# Side-chain swaps in a minibinder against a bacterial PD-(D/E)XK domain protein

The target was a bacterial PD-(D/E)XK endonuclease-like domain-containing protein.

Target sequence: MPRQERERRYIAEYMLEAFPEGGYQLNVELGPIPQEYVQRLGLERAAAMFRPTRPRVDAVKWSPGHYYIIEAKIRDIKAGIGDLTYYRGMLDSTPDLPYYEKQPIIARLVVPWMIDWIRSAADGAGVEVVVSHQDWIDEYVRERQHYFTAEYRNARAEKMRLRNILGVD

Starting binder sequence: SAEREKKKAGLKKLKDLLKKVEKADAAGDEKAFDKALKALIKELDKVSGNQLGLIPIEQIKKGRPKLLPVFREQIANLEKQVEASAQ

Folding the sequences together gives this model.
């Protein structure tokens, strides 16, 4: 499975599990669209024209009380924290953001395992960390162990050891 | 708008596909169920702009003991969103 497809699968799985009621959208473009084109072509066509120049967040979720921006990372977790900080600042300038009514923002990073430095870095950035485990990610990490830090590998190995001892899947 | 009308047509197709999934489920026809469910997820992704179709169907089936209520709720909420955008 290609790298982009793995991360897209991961966020899709997370969103289906976390928000069975729906009310979310994946792969959402952020940032301004030139007003001239919005007026001339309409928002949908103008957004399509400027799609190559706009960054994308993995998912947004709307609710009456909060607006979520969500990134899921199997690798490059520091980038996920940085990206969410960057994206948070763009929401007010995104004219095509689905159902954004300036609700309080939750920036959420989804990871397969908790590692101590992730929590500290995310807390400092105002990013909520959620752990969402998938069995196929265990297989992927096992096959690619030389690409992961020793700390990440140790946290995964301890989790698997505890699950085996406790009989929890 | 043209986007709104496209979504309305997709919602009708989604409701029809859900009925096919429910019929196959009631009949215990696993092959028909999987085929109809894949079609439902594909159309749901088309209407919503999501990528649930990247999830292997057996994973969706394992992790969702209330699978049909979930999709029924998501379709109902998409319908509300389409109706709200007309205001």
């Amino acid at each position: 499975m290609p790298r982009q497809e793995r991360e897209r699968r991961y966020i899709a799985e997370y969103m289906l599990e976390a928000f069975p009621e729906g009310g979310y959208q994946l792969n959402v473009e952020l940032g301004p669209i030139p007003q001239e084109y919005v007026q001339r072509l309409g928002l949908e066509r103008a957004a399509a024209m400027f799609r190559p120049t706009r960054p994308r967040v993995d998912a947004v979720k709307w609710s009456p009380g909060h607006y979520y921006i969500i990134e899921a990372k199997i690798r490059d977790i520091k980038a996920g924290i940085g990206d969410l900080t960057y994206y948070r600042g763009m929401l007010d300038s995104t004219p095509d953001l689905p159902y954004y009514e300036k609700q309080p923002i939750i920036a959420r990073l989804v990871v397969p395992w908790m590692i101590d430095w992730i929590r500290s870095a995310a807390d400092g950035a105002g990013v909520e960390v959620v752990v969402s485990h998938q069995d196929w990610i265990d297989e992927y990490v096992r096959e690619r162990q030389h690409y992961f830090t020793a700390e990440y590998r140790n946290a995964r190995a301890e989790k698997m050891r505890l699950r085996n001892i406790l009989g929890v899947d | 708008s043209a986007e709104r009308e496209k979504k309305k047509a997709g919602l009708k197709k989604l409701k029809d596909l859900l009925k096919k999934v429910e019929k196959a489920d009631a009949a215990g026809d696993e092959k028909a169920f999987d085929k109809a469910l894949k079609a439902l997820i594909k159309e749901l992704d088309k209407v919503s702009g999501n990528q649930l179709g990247l999830i292997p169907i057996e994973q969706i089936k394992k992790g969702r003991p209330k699978l049909l209520p979930v999709f029924r709720e998501q379709i109902a909420n998409l319908e509300k969103q389409v109706e709200a955008s007309a205001q």

All structures and effects described here came from computation, and none was measured experimentally.

(1) The first variant carried V70N, in the binder's fourth helix, where valine had rested against target P20. The modelled interface improved, and this variant became the parent. Asparagine kept the same contact, which left the gain unexplained, although a polar group may suit a partly exposed site.

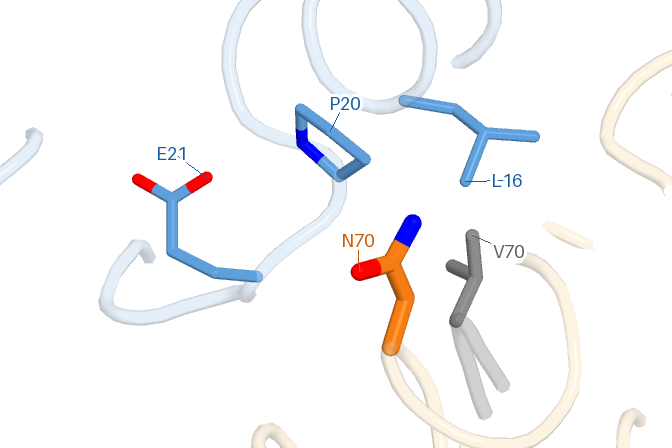
V70N near target L16, P20 and E21, with the old side chain in gray, the new one in orange and target residues in blue. In every panel, a dashed line is a polar contact in that particular model; the text goes by what most predictions agree on, which may be fewer bonds.

(2) I55G/Q81E altered a loop isoleucine lying on target A12 and E13, and a fourth-helix glutamine lying on target W62 and Y99. Predicted binding was greatly reduced, and no reliable binding arrangement emerged. Removing a hydrophobic side chain or adding a charge beside aromatic rings could each have been responsible.

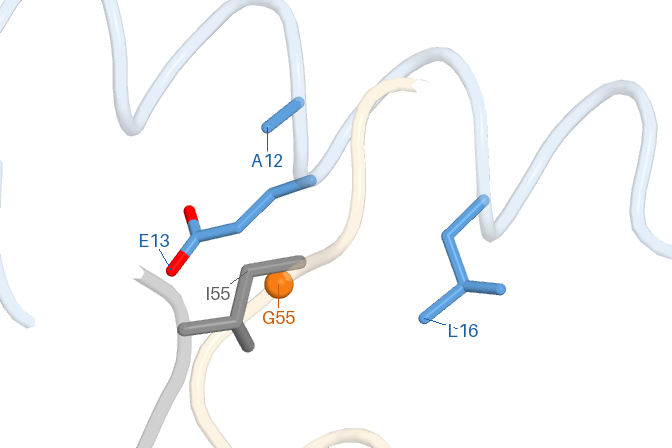
I55G beside target A12, E13 and L16, with the variant overlaid on the parent's pose.

(3) L52H replaced a loop leucine that touched target L16. The variant outperformed the parent in silico and took its place. Histidine retained L16 and also reached target Y24, packing against it and forming a hydrogen bond, which probably accounted for the gain.

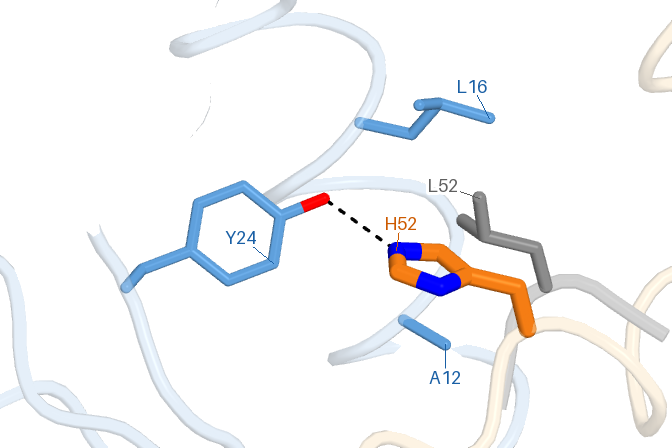
L52H with target A12, L16 and Y24.

(4) Q74N shortened a fourth-helix glutamine that hydrogen-bonded to the backbone of target P20 and lay against E21 and G22. The modelled interface deteriorated sharply. Asparagine only grazed target G22, G23 and Y24, suggesting that the same amide, one carbon shorter, lacked the necessary reach.

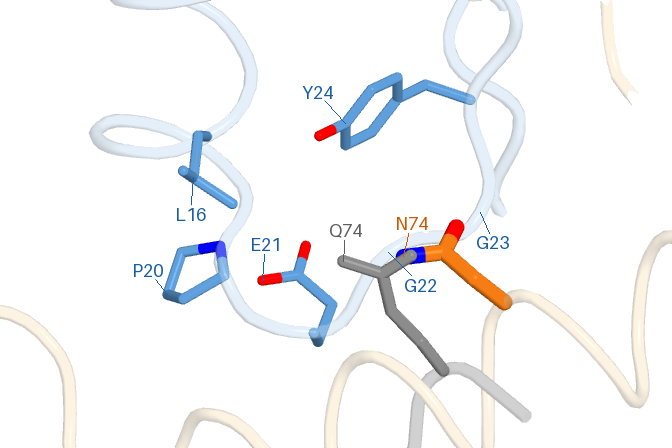
Q74N beside the target stretch from P20 to Y24.

(5) Q51L changed a loop glutamine that had only brushed target R8, A12 and L26. By the model, this variant was less likely to bind. Leucine did settle against R8, so the contacts offered no clear reason for the decline.

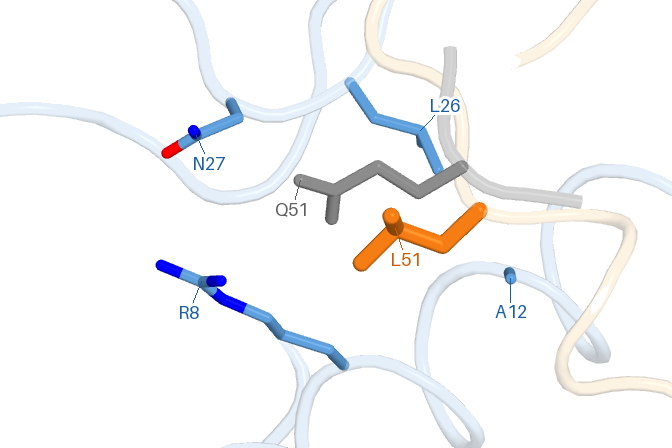
Q51L among target R8, A12, L26 and N27.

(6) H52L/N77F removed the histidine contacting target L16 and Y24, together with a fourth-helix asparagine that bonded to the backbone of target E21. It underperformed badly in silico and could not be placed on the target with confidence. Both swaps removed hydrogen-bonding side chains, and the losses may have compounded.

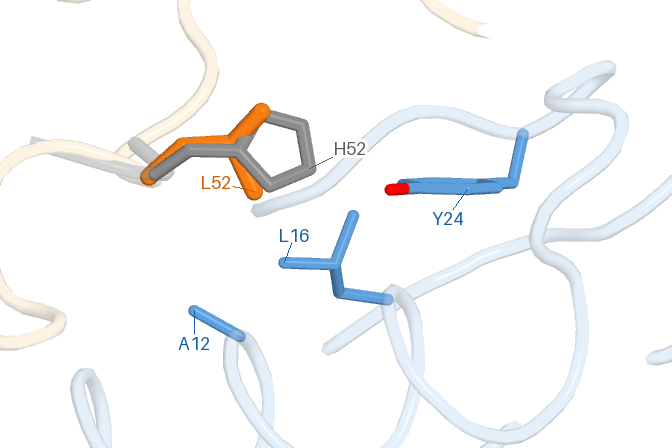
H52L near target A12, L16 and Y24.

(7) N50D/H52R introduced charges at two loop positions: N50 had touched target L26 and bonded to its backbone, while H52 had engaged L16 and Y24. Predicted binding fell steeply, leaving no dependable model of the complex. Charges may be poorly accommodated on this largely nonpolar patch, though the two effects could not be separated.

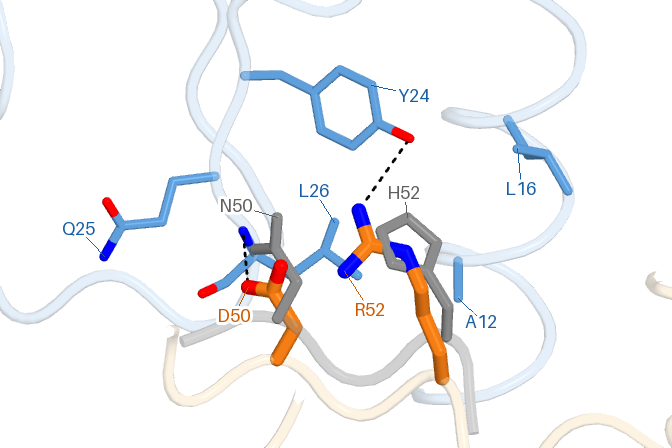
N50D and H52R facing target L16, Y24, Q25 and L26.

(8) N77F was next made alone, replacing the asparagine bonded to the backbone of target E21. The modelled interface deteriorated, though less than with H52L/N77F. Phenylalanine lay against target G23, W62 and Y99, but this aromatic packing apparently did not repay the lost hydrogen bond.

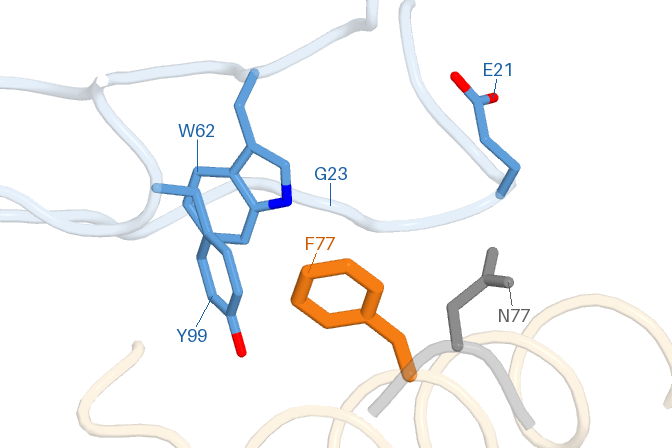
N77F with target E21, G23, W62 and Y99.

(9) Q74P put proline in place of the glutamine that engaged target P20, E21 and G22. The model judged this variant far less likely to bind. Proline made no stable contact, and the binder shifted: its N70 and E73 formed new hydrogen bonds, to target Y24 and the G23 backbone respectively, while its Q81 left target Y99. Proline lacks reach and may also have distorted the helix.

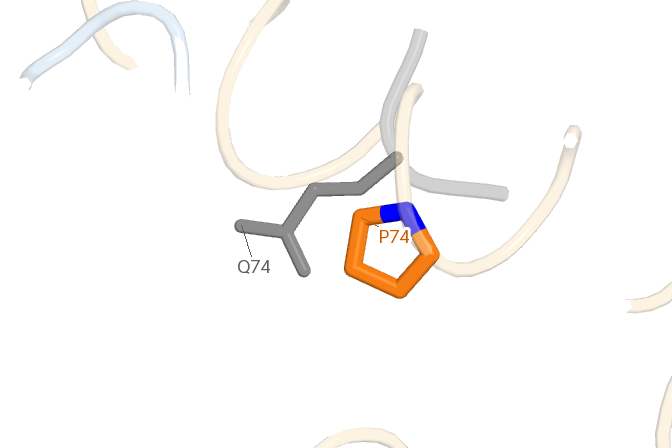
Q74P with the parent overlaid on the variant's pose and no target residue near enough to be drawn.

(10) I55L/E73N exchanged the isoleucine on target A12 and E13 for its isomer, and neutralized a fourth-helix glutamate lying against target E21. Predicted binding was much reduced, and the binder's placement became uncertain. Leucine's different branching might have fitted poorly, but the shorter side chain at position 73 could equally have been at fault.

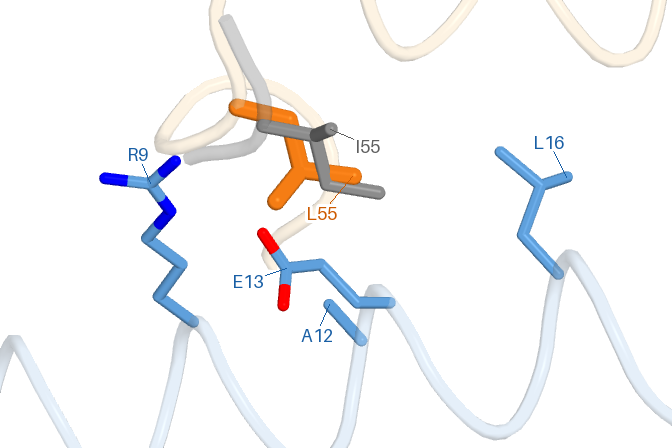
I55L with target R9, A12, E13 and L16.

(11) H52Y/E73A enlarged the ring that touched target L16 and bonded to Y24, and truncated the glutamate beside target E21. The variant underperformed the parent by a wide margin in silico. Tyrosine reproduced the histidine's contacts, whereas alanine scarcely reached E21. This hinted that packing at position 73 mattered despite the like charges, although a cost from tyrosine could not be excluded.

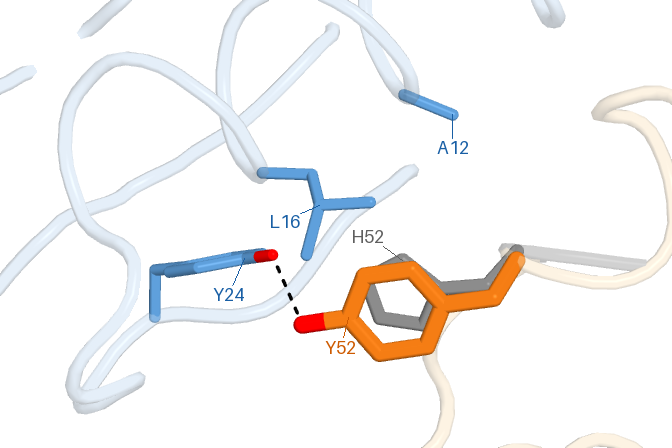
H52Y beside target A12, L16 and Y24.

(12) I55V trimmed one carbon from the isoleucine resting on target A12 and E13. The modelled interface deteriorated markedly. Valine touched the same residues, but contacts elsewhere were rearranged: binder E73, Q74 and Q81 lost their packing on target E21, G22 and Y99 respectively, while binder K66 reached P20 and N77 reached Y99. A close fit at position 55 may therefore help to seat the fourth helix.

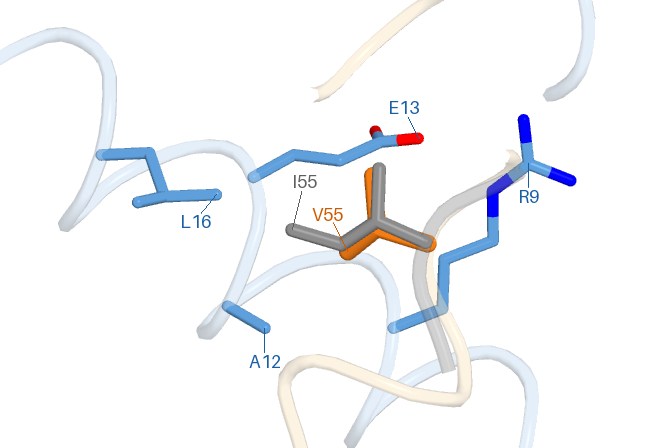
I55V against target R9, A12, E13 and L16.

(13) I55N placed a polar amide at that same site on target A12 and E13. Binding became far less likely, by the model, and no credible arrangement was found. Taken with the valine result, this suggested that the site needed both the bulk and the hydrophobicity of isoleucine.

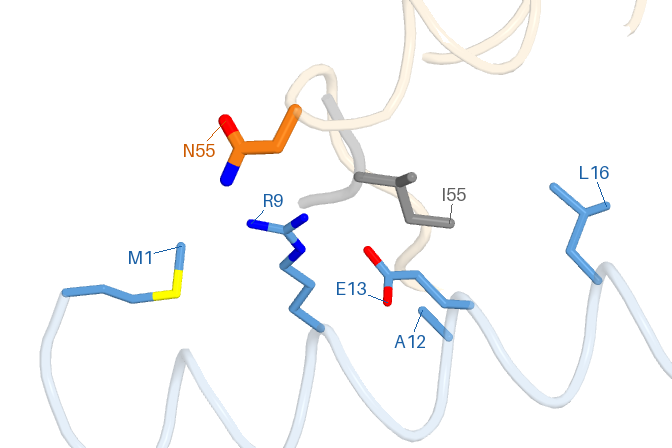
I55N near target R9, A12, E13 and L16, with the variant overlaid on the parent's pose.

(14) H52L/Q74W replaced the histidine on target L16 and Y24 and the glutamine on target P20, E21 and G22. Predicted binding was greatly improved, and the variant became the parent. Leucine touched only L16, while tryptophan covered E21, G22 and Y24. In the binder's loop, G49 gained a backbone-to-backbone hydrogen bond with target L26, N50 moved its packing from L26 to Y24, and Q51 came to rest on L26. The variant differed only by Q74W from the first, which it also surpassed, so tryptophan was the likely source of the gain. Its broad ring presumably suited the surface left open by target G22.

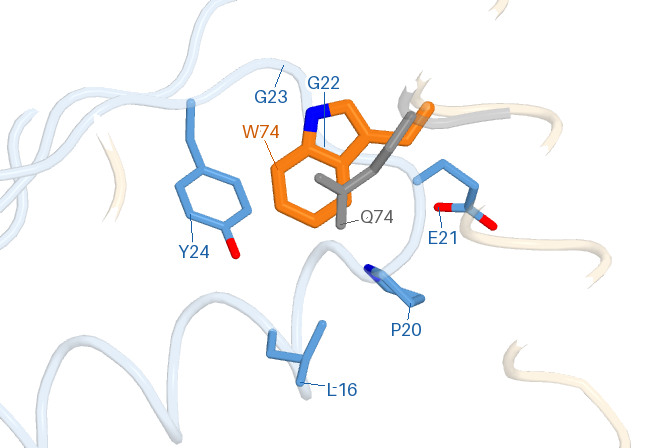
Q74W beside target L16 and the stretch from P20 to Y24.

(15) G63N added a side chain in the binder's third helix, where glycine had made no lasting contact with the target. Predicted binding was essentially unchanged, and the parent was retained. Asparagine made no lasting contact either, consistent with a position outside the interface.

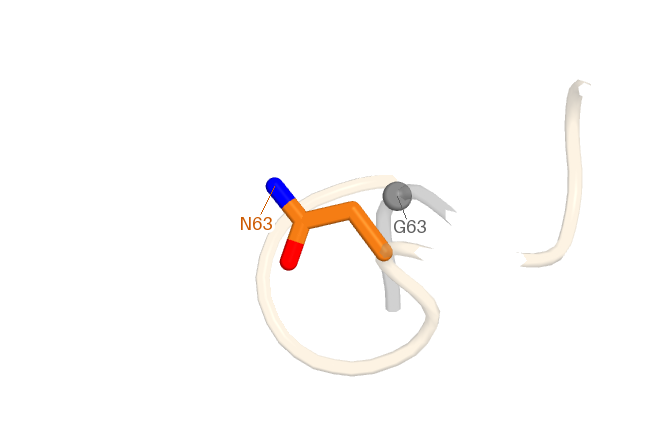
G63N, with no target residue near enough to be drawn.

(16) W74N replaced the ring spanning target E21, G22 and Y24 with a small amide. This variant strongly underperformed in silico. Asparagine kept E21 and G22 but lost Y24, and binder Q59 lost its hydrogen bonds to target R9 and E13. Binder N77 regained its bond to the E21 backbone, evidently too little to compensate. Position 74 again appeared to need a far-reaching side chain.

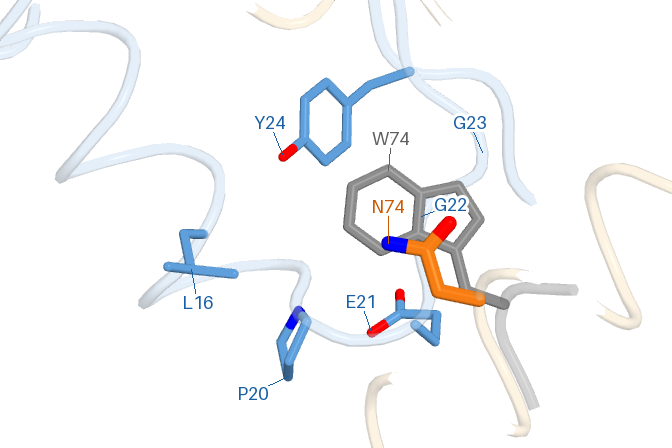
W74N alongside target P20, E21, G22, G23 and Y24.

(17) Q51L was made in the tryptophan-bearing parent, where the glutamine lay on target L26 and hydrogen-bonded to N27. The modelled interface deteriorated. Leucine packed against target R8 and L26 but could not bond to N27, and binder N50 lost its bond to the L26 backbone. Since leucine fared worse in both parents, this loop position probably favored a polar side chain.

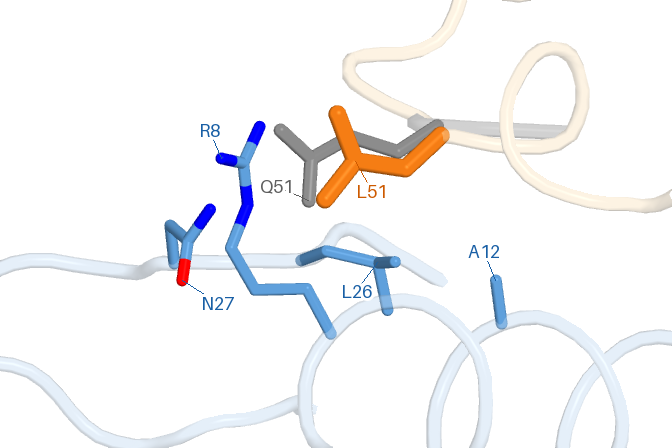
Q51L with target R8, A12, L26 and N27.

The best design overall was variant 14, which differed from the starting binder by V70N/Q74W. Its interface was modelled with confidence, and its predicted binding was far better than at the start.

Final binder sequence: SAEREKKKAGLKKLKDLLKKVEKADAAGDEKAFDKALKALIKELDKVSGNQLGLIPIEQIKKGRPKLLPNFREWIANLEKQVEASAQ

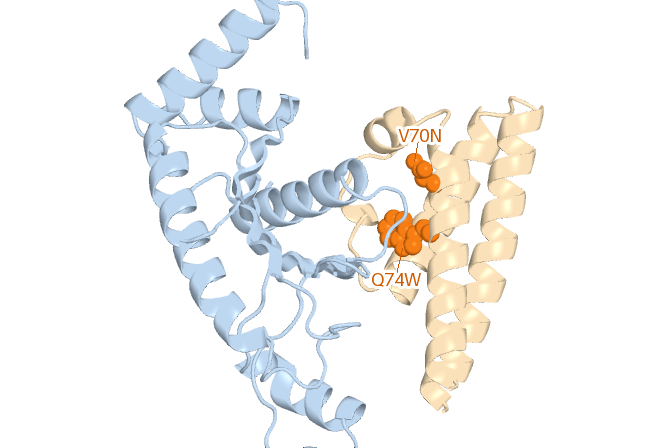
The final complex, with the target in pale blue, the binder in pale orange and the side chains that differ from the start as orange spheres.

For this target, the predictions favor two main anchors on the binder: a large aromatic side chain at position 74, with tryptophan covering target E21, G22 and Y24, and isoleucine at position 55, fitted against target A12, E13 and L16. Around these, they favor a loop whose G49, N50 and Q51 hydrogen-bond to the target from Y24 to N27. Position 52 takes leucine against target L16; histidine did better alongside Q74 but was never tried with W74. Asparagine is preferred to valine at 70 and, in the Q74 background, to phenylalanine at 77. Binder Q59, which bonds to target R9, E13 and Q134, along with E73 and Q81, also contributes contacts, although none of these was swapped alone.

The predictions argue against smaller or polar residues at 55, asparagine or proline at 74 and leucine at 51. Less certainly, because the swaps came in pairs, they also disfavor charges at 50 and 52 and shorter side chains at 73.